The target was a ricin B lectin domain-containing protein from Rhizoctonia solani.

Target sequence: MTIEPGIYQIKNHASWTTLDETTDGAGVIHGWQQTNEPNQYWEVSLGDDGNYAIHNIASRSFLSAEGAHDASKVIVSRDKIFWHLDQHPEGWVYITQPDTGLVVDLDNGNADDGTSINLWGRNDDFKHQQWFFERV

Starting minibinder: QRLTAEEVREEAAREVRRRAAEEGGSSETLRRLLPEMVEAVARRLGVPELEAFRGLQEARRAQ

The two are predicted to dock like this:
Amino acid sequence: MTIEPGIYQIKNHASWTTLDETTDGAGVIHGWQQTNEPNQYWEVSLGDDGNYAIHNIASRSFLSAEGAHDASKVIVSRDKIFWHLDQHPEGWVYITQPDTGLVVDLDNGNADDGTSINLWGRNDDFKHQQWFFERV
Amino acid sequence: QRLTAEEVREEAAREVRRRAAEEGGSSETLRRLLPEMVEAVARRLGVPELEAFRGLQEARRAQ
């Protein structure tokens, strides 16, 4: 299954909060209530190998990670990197680091604003690793 | 037999009103209850949680 290129809000299955980049210039990635501001909009574009770049509309930075191990912080970077978007037939997506298979994970599925987002080993029972890409 | 988006939205609107009456209708309260409302609507109608969530979004826009 493929994600159509476009601009999306990306919402967590556990909390229904969004993938959000802070507006204060710090470039922090966290879970945040839906505000419908550009810092919650992500341009999703297809690369040559079938993986996707995920580009914040407000900052122009790319979704990335600090490392390639459990608990690696999800960040933004000027460097364009690609994610494997593994879409389940029911619609949710695992945002997957290609080399490791680690997935973007909302800490304990917490709905509080400012909740940490890191890479973790995939577990198909964890709603907090499942993201709905909703076209803006 | 599948439900229409309108039928899901109508049930979602009822769930919002029920929670508002029981727990308070402030935006913050309803936001924090969103996962519970999604589960309730999905379970009551037998639809996937994404469909229930979309119905709740539409119902909240109408408030």

All structures and changes in binding described here were computed predictions, not laboratory measurements.

The first candidate carried Pro48→Thr, in a binder loop where the proline had no stable contact with the target. Predicted affinity was essentially unchanged, and the starting design remained the current lead. Threonine made no lasting contact either, which probably explains the indifference.

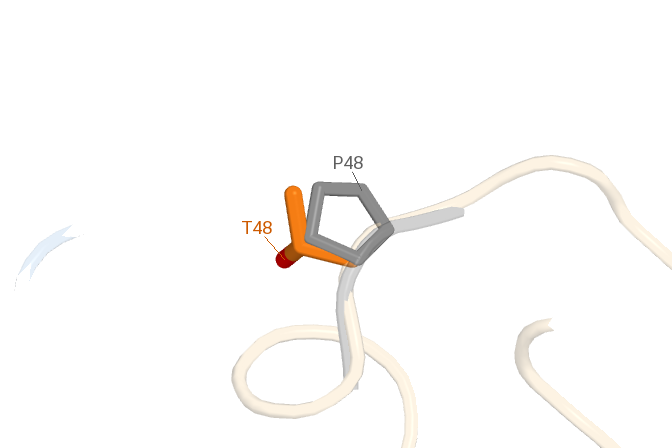
Pro48→Thr, with the old side chain in gray and the new one in orange; target residues, otherwise blue, are too distant to appear. Throughout, dashed lines are the polar contacts of just the one model drawn; only those that persist from model to model count as bonds in the text.

Leu56→Ile changed a residue in the binder's third helix that also lacked a regular partner on the target. The swap was predicted to stabilize the complex and was carried forward. Ile56 gained no contact, while binder Arg31 lost a salt bridge to target Asp113 and binder Gln57 lost a hydrogen bond to target Gln34. The contacts did not explain the gain.

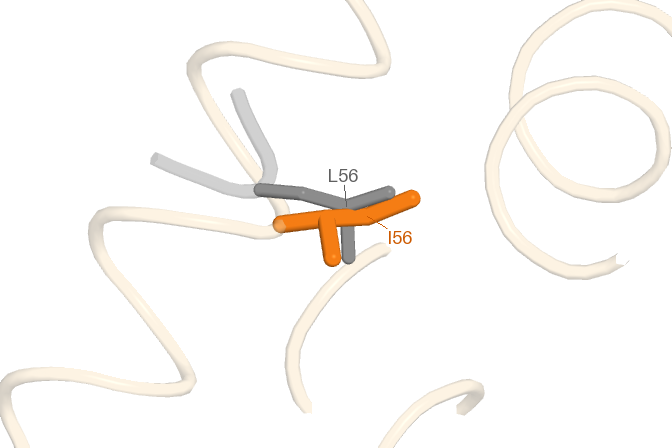
Leu56→Ile, with no target residue near enough to show.

In the second helix, Glu28→Gln removed the charge from a side chain with no persistent target contact. Predicted affinity was lower, so glutamate stayed. Gln28 did not engage the target, but binder Arg31 lost its hydrogen bond to the backbone of target Ala111, and binder Arg32 its salt bridge to target Asp112. Lying about one helical turn from both arginines, Glu28 may have helped to orient them.

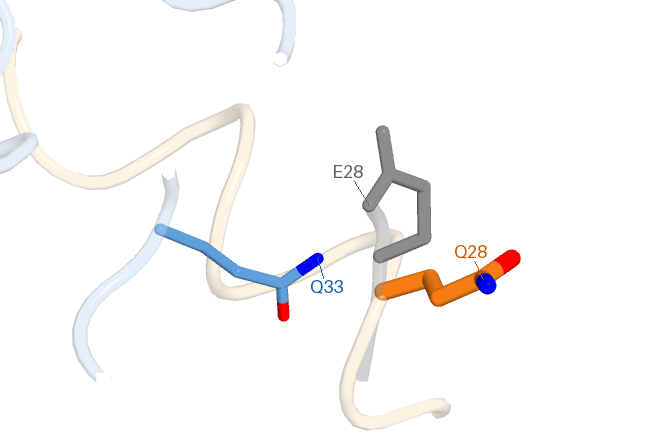
Glu28→Gln, shown with target Gln33.

Phe53→Asn replaced an aromatic ring in the third helix that lay against target Lys11 and Trp16. This candidate was expected to be a stronger binder and became the current lead. Asn53 still rested on Trp16, and binder Gln57 now settled against target Gln34. A small polar amide plausibly fitted beside the charged lysine better than a bulky ring did.

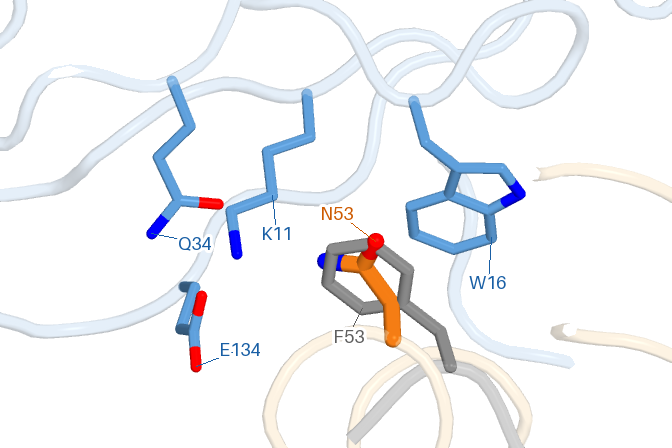
Phe53→Asn among target Lys11, Trp16, Gln34 and Glu134.

Near the end of that helix, Arg60→Leu exchanged an arginine that had no consistent contact with the target. The swap was predicted to strengthen binding and was kept. Leu60 formed no such contact either. Leucine suits helices, but so does arginine, and the cause remained unclear.

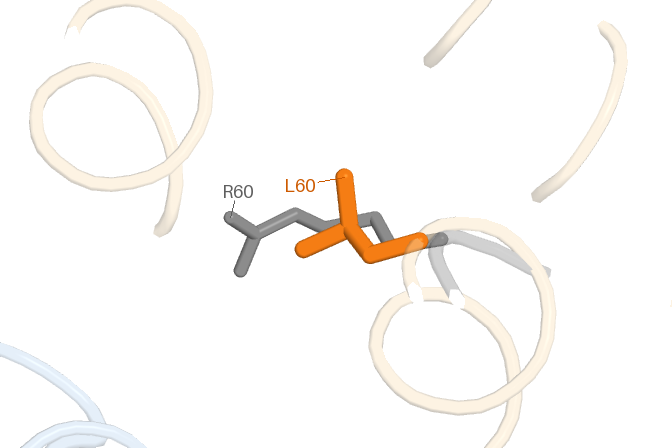
Arg60→Leu, with no target residue within drawing range.

Pro35→Ala altered the second helix where the proline nestled against target Ala14 and Ser15. Predicted affinity was much lower, and the swap was dropped. Ala35 only grazed target Ala14 and Trp16, and a new hydrogen bond from binder Asn53 to target Lys11 did not compensate. Although alanine is usually the better helix former, the proline ring probably supplied a close fit to this target loop, or a useful bend in the helix.

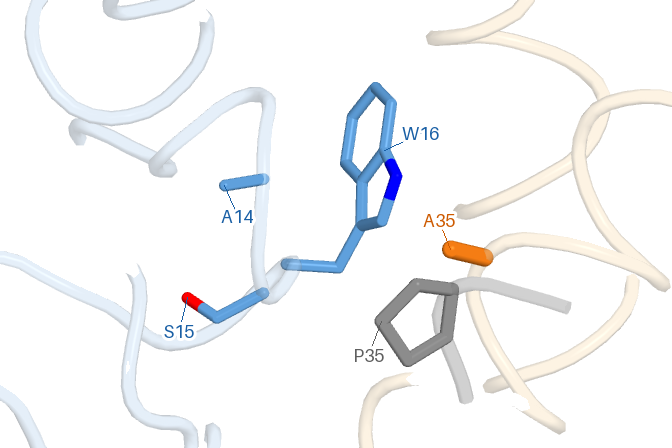
Pro35→Ala beside target Ala14, Ser15 and Trp16.

The next candidate combined Val16→Ile/Leu34→Ile. Binder Val16, in the first helix, had no sustained target contact, whereas binder Leu34, in the second, leaned on target Trp16. The pair was predicted to stabilize the complex, and both swaps entered the current lead. Ile16 did not engage the target, and Ile34 only brushed the tryptophan. Better packing within the binder was one possible reason, but neither swap could be credited alone.

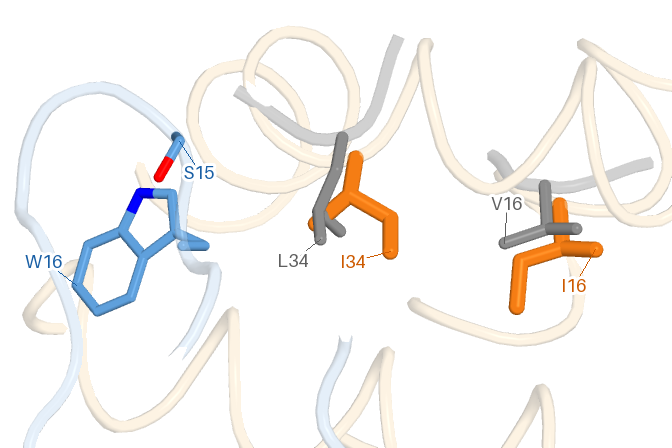
Val16→Ile/Leu34→Ile, shown with target Ser15 and Trp16.

Pro35→Glu/Glu39→Tyr changed two residues of the second helix: the proline, which sat against target Ser15, and a glutamate in marginal contact with target Lys127. Together they were predicted to destabilize the complex severely and were discarded. The binder could not be placed reliably, so its new contacts were unknown. Loss of the proline was a reasonable suspect, given the alanine result, though the tyrosine may have contributed.

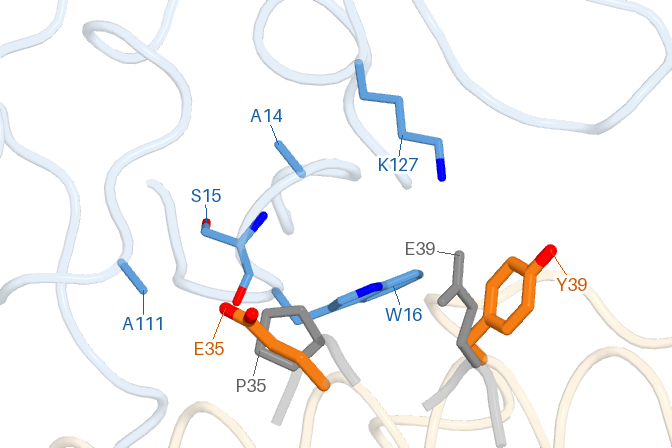
Pro35→Glu/Glu39→Tyr overlaid on the earlier design's pose, with target Ala14, Ser15, Trp16, Ala111 and Lys127.

In the third helix came Glu49→Asn/Gln57→Tyr. In the current lead, Glu49 hydrogen-bonded to target His13 and lay against Trp16, while Gln57 touched target Gln34. This candidate was expected to be a weaker binder and was set aside. Both new residues preserved those contacts, and Tyr57 even added a hydrogen bond to target Asn36. The lost charge or the added bulk might have been responsible, but the contacts gave no answer.

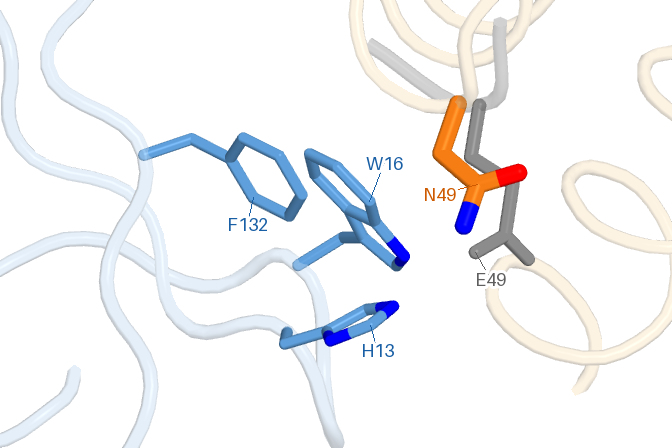
The Glu49→Asn swap with target His13, Trp16 and Phe132.

Asn53→Lys replaced an amide that by now hydrogen-bonded to target Lys11 as well as resting on Trp16. The swap was predicted to weaken binding greatly, and asparagine was retained. No trustworthy bound arrangement emerged. A long, positively charged side chain would probably have crowded the site and repelled Lys11.

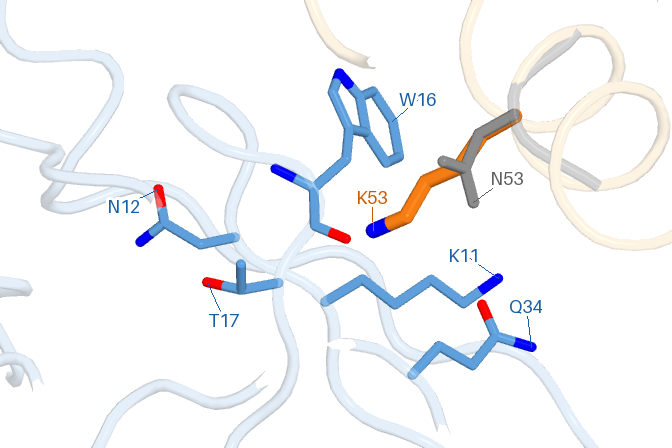
Asn53→Lys superimposed on the earlier design's pose, with target Lys11, Asn12, Trp16, Thr17 and Gln34.

Pro35→Ala was then tried in the lead containing Ile16 and Ile34, where the proline lay against target Ser15. Predicted affinity was again far lower, and proline stayed. Alanine made only glancing contact with target Ala14 and Trp16. Binder Arg31 shifted its packing from target Gln33 to Ala111, and binder Arg32 lost its salt bridge to target Asp112, suggesting that the proline helped position this whole stretch of helix.

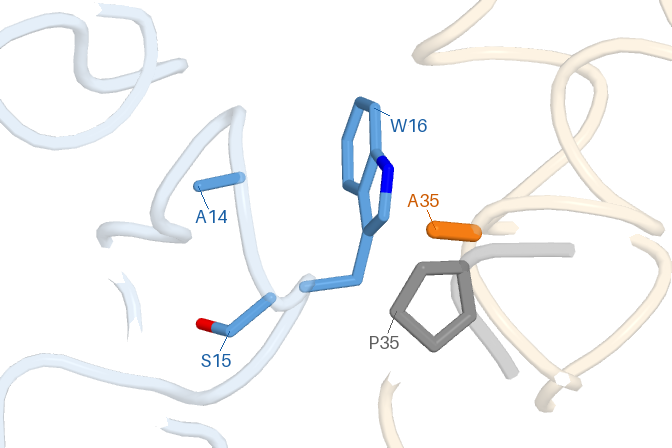
Pro35→Ala, with Ala14, Ser15 and Trp16 of the target.

Gln57→Asp put a shorter, acidic residue where the binder's glutamine met target Gln34. Predicted affinity hardly moved, so the current lead stood. Asp57 kept that packing and hydrogen-bonded to Gln34, and binder Arg61 bonded to the backbone of the same residue. Binder Leu50, however, lost contact with target Trp16, so gains and losses may have cancelled.

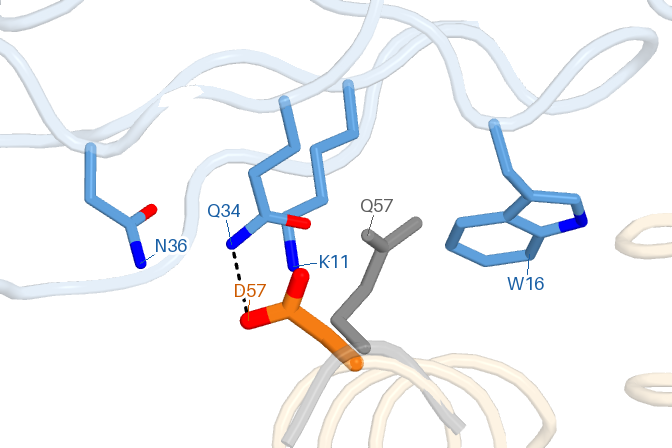
Gln57→Asp near target Lys11, Trp16, Gln34 and Asn36.

Arg54→Met exchanged a third-helix residue that formed a salt bridge with target Glu134. The candidate was expected to bind about as well as the current lead and was not adopted. Methionine lay against Glu134 instead. Salt bridges exposed to water often contribute little net energy, which may be why simple packing sufficed.

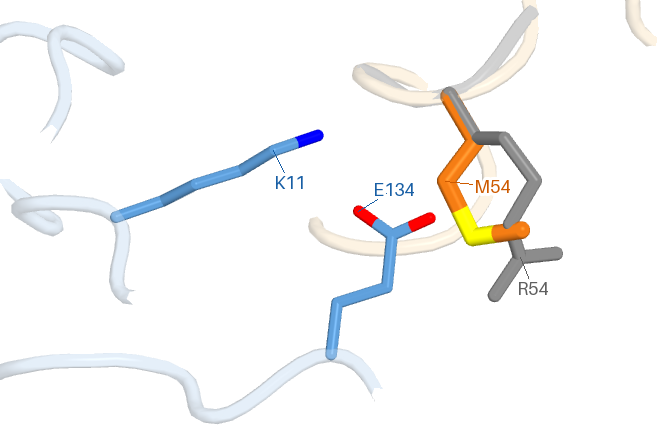
Arg54→Met with target Lys11 and Glu134.

One turn earlier in the helix, Leu50→Thr shortened a side chain that touched target Trp16, Phe132 and Glu134. The swap was predicted to leave binding about the same, and leucine remained. Thr50 gave up Glu134 but still reached both aromatic residues, which were perhaps the contacts that mattered here.

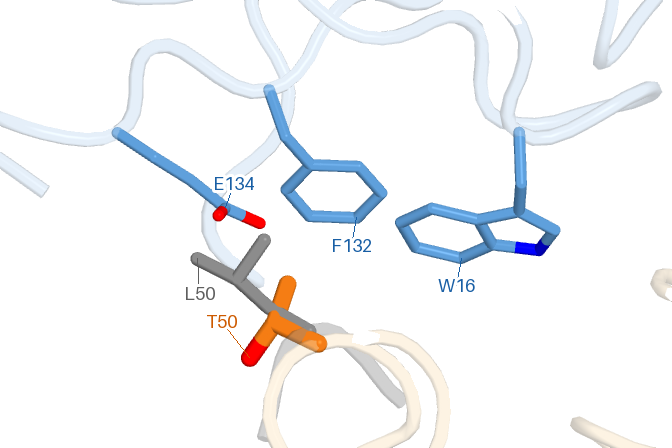
Leu50→Thr beside target Trp16, Phe132 and Glu134.

Glu49→Asp/Asn53→Leu changed two binder residues lying against target Trp16, the first hydrogen-bonded to target His13 and the second to target Lys11. The pair was predicted to destabilize the complex greatly and was rejected. Asp49 kept both of its contacts, whereas Leu53 touched Trp16 but could not bond to Lys11. Binder Leu50 also lost Trp16, and binder Gln57 traded its packing against target Gln34 for a hydrogen bond. A nonpolar group beside the lysine was a likely cause, although the two swaps were not separated.

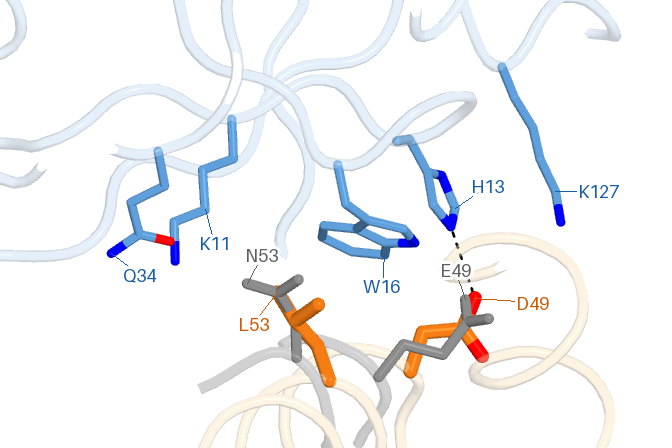
Glu49→Asp/Asn53→Leu among target Lys11, His13, Trp16, Gln34 and Lys127.

Asn53→Tyr changed only the asparagine, with its hydrogen bond to target Lys11 and its contact with Trp16. This candidate was expected to be a much weaker binder and was not kept. Tyr53 lay against both residues and hydrogen-bonded to target Gln34 instead, while binder Glu49 gained a salt bridge to target Lys127. Yet binder Leu50 and Gln57 lost their packing against target Glu134 and Gln34, respectively. As with the original phenylalanine, a large ring seemed to displace its neighbours.

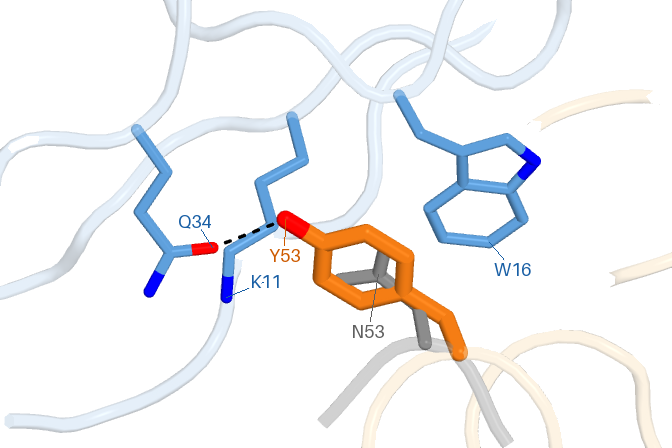
Asn53→Tyr with target Lys11, Trp16 and Gln34.

Back in the second helix, Arg31→Gln replaced an arginine that touched target Gln33, hydrogen-bonded to the backbone of Ala111 and had regained its salt bridge to Asp113. Predicted affinity was about the same, leaving the current lead in place. Gln31 kept the first two contacts and hydrogen-bonded to target Gln33 and Asp113, although binder Arg32 lost its salt bridge to target Asp112. Hydrogen bonds from a neutral side chain apparently could stand in for the charge.

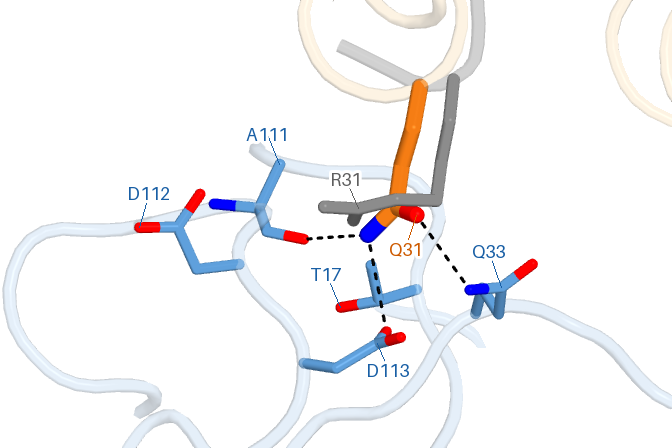
Arg31→Gln among target Thr17, Gln33, Ala111, Asp112 and Asp113.

The best design overall carried Val16→Ile/Leu34→Ile/Phe53→Asn/Leu56→Ile/Arg60→Leu. Its predicted affinity was far higher than that of the starting design, and its interface was modelled with confidence.

Final sequence: QRLTAEEVREEAAREIRRRAAEEGGSSETLRRLIPEMVEAVARRLGVPELEANRGIQEALRAQ

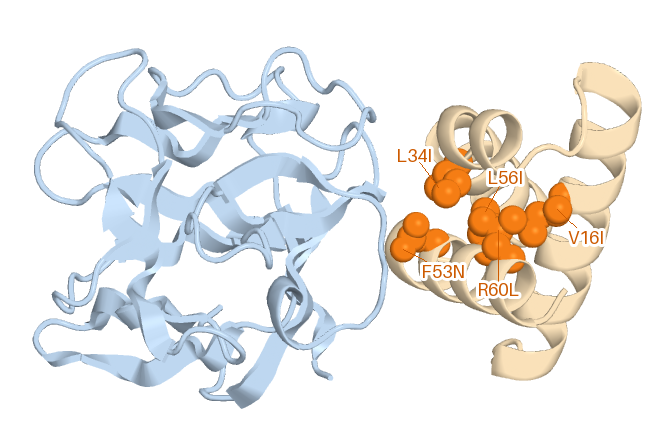
The whole final complex, with the target in pale blue, the binder in pale orange and the side chains that differ from the start as orange spheres.

Taken together, the predictions favored a binder that surrounded target Trp16 from two helices, using Val38, Glu49, Leu50 and Asn53. The clearest preferences were for proline at binder position 35, against target Ser15, and a small neutral amide at position 53, able to rest on Trp16 while hydrogen-bonding to target Lys11. Alanine at 35 and lysine or an aromatic ring at 53 were choices to avoid, as were the pairs containing Glu35 or Leu53. Binder Glu49, bonded to target His13, seemed worth keeping, though it was never changed alone.

The surrounding positions were more tolerant in the predictions. Binder position 50 accepted leucine or threonine against target Trp16 and Phe132, position 54 arginine or methionine against target Glu134, and position 57 glutamine or aspartate against target Gln34. The acidic target loop bearing Asp112 and Asp113 was met by binder Arg32 and a hydrogen-bond donor at 31, either arginine or glutamine. Among residues with little or no target contact, the predictions favored keeping binder Glu28 and adopting Ile56, Leu60 and the Ile16/Ile34 pair. Extra hydrogen bonds alone were a poor guide to higher predicted affinity.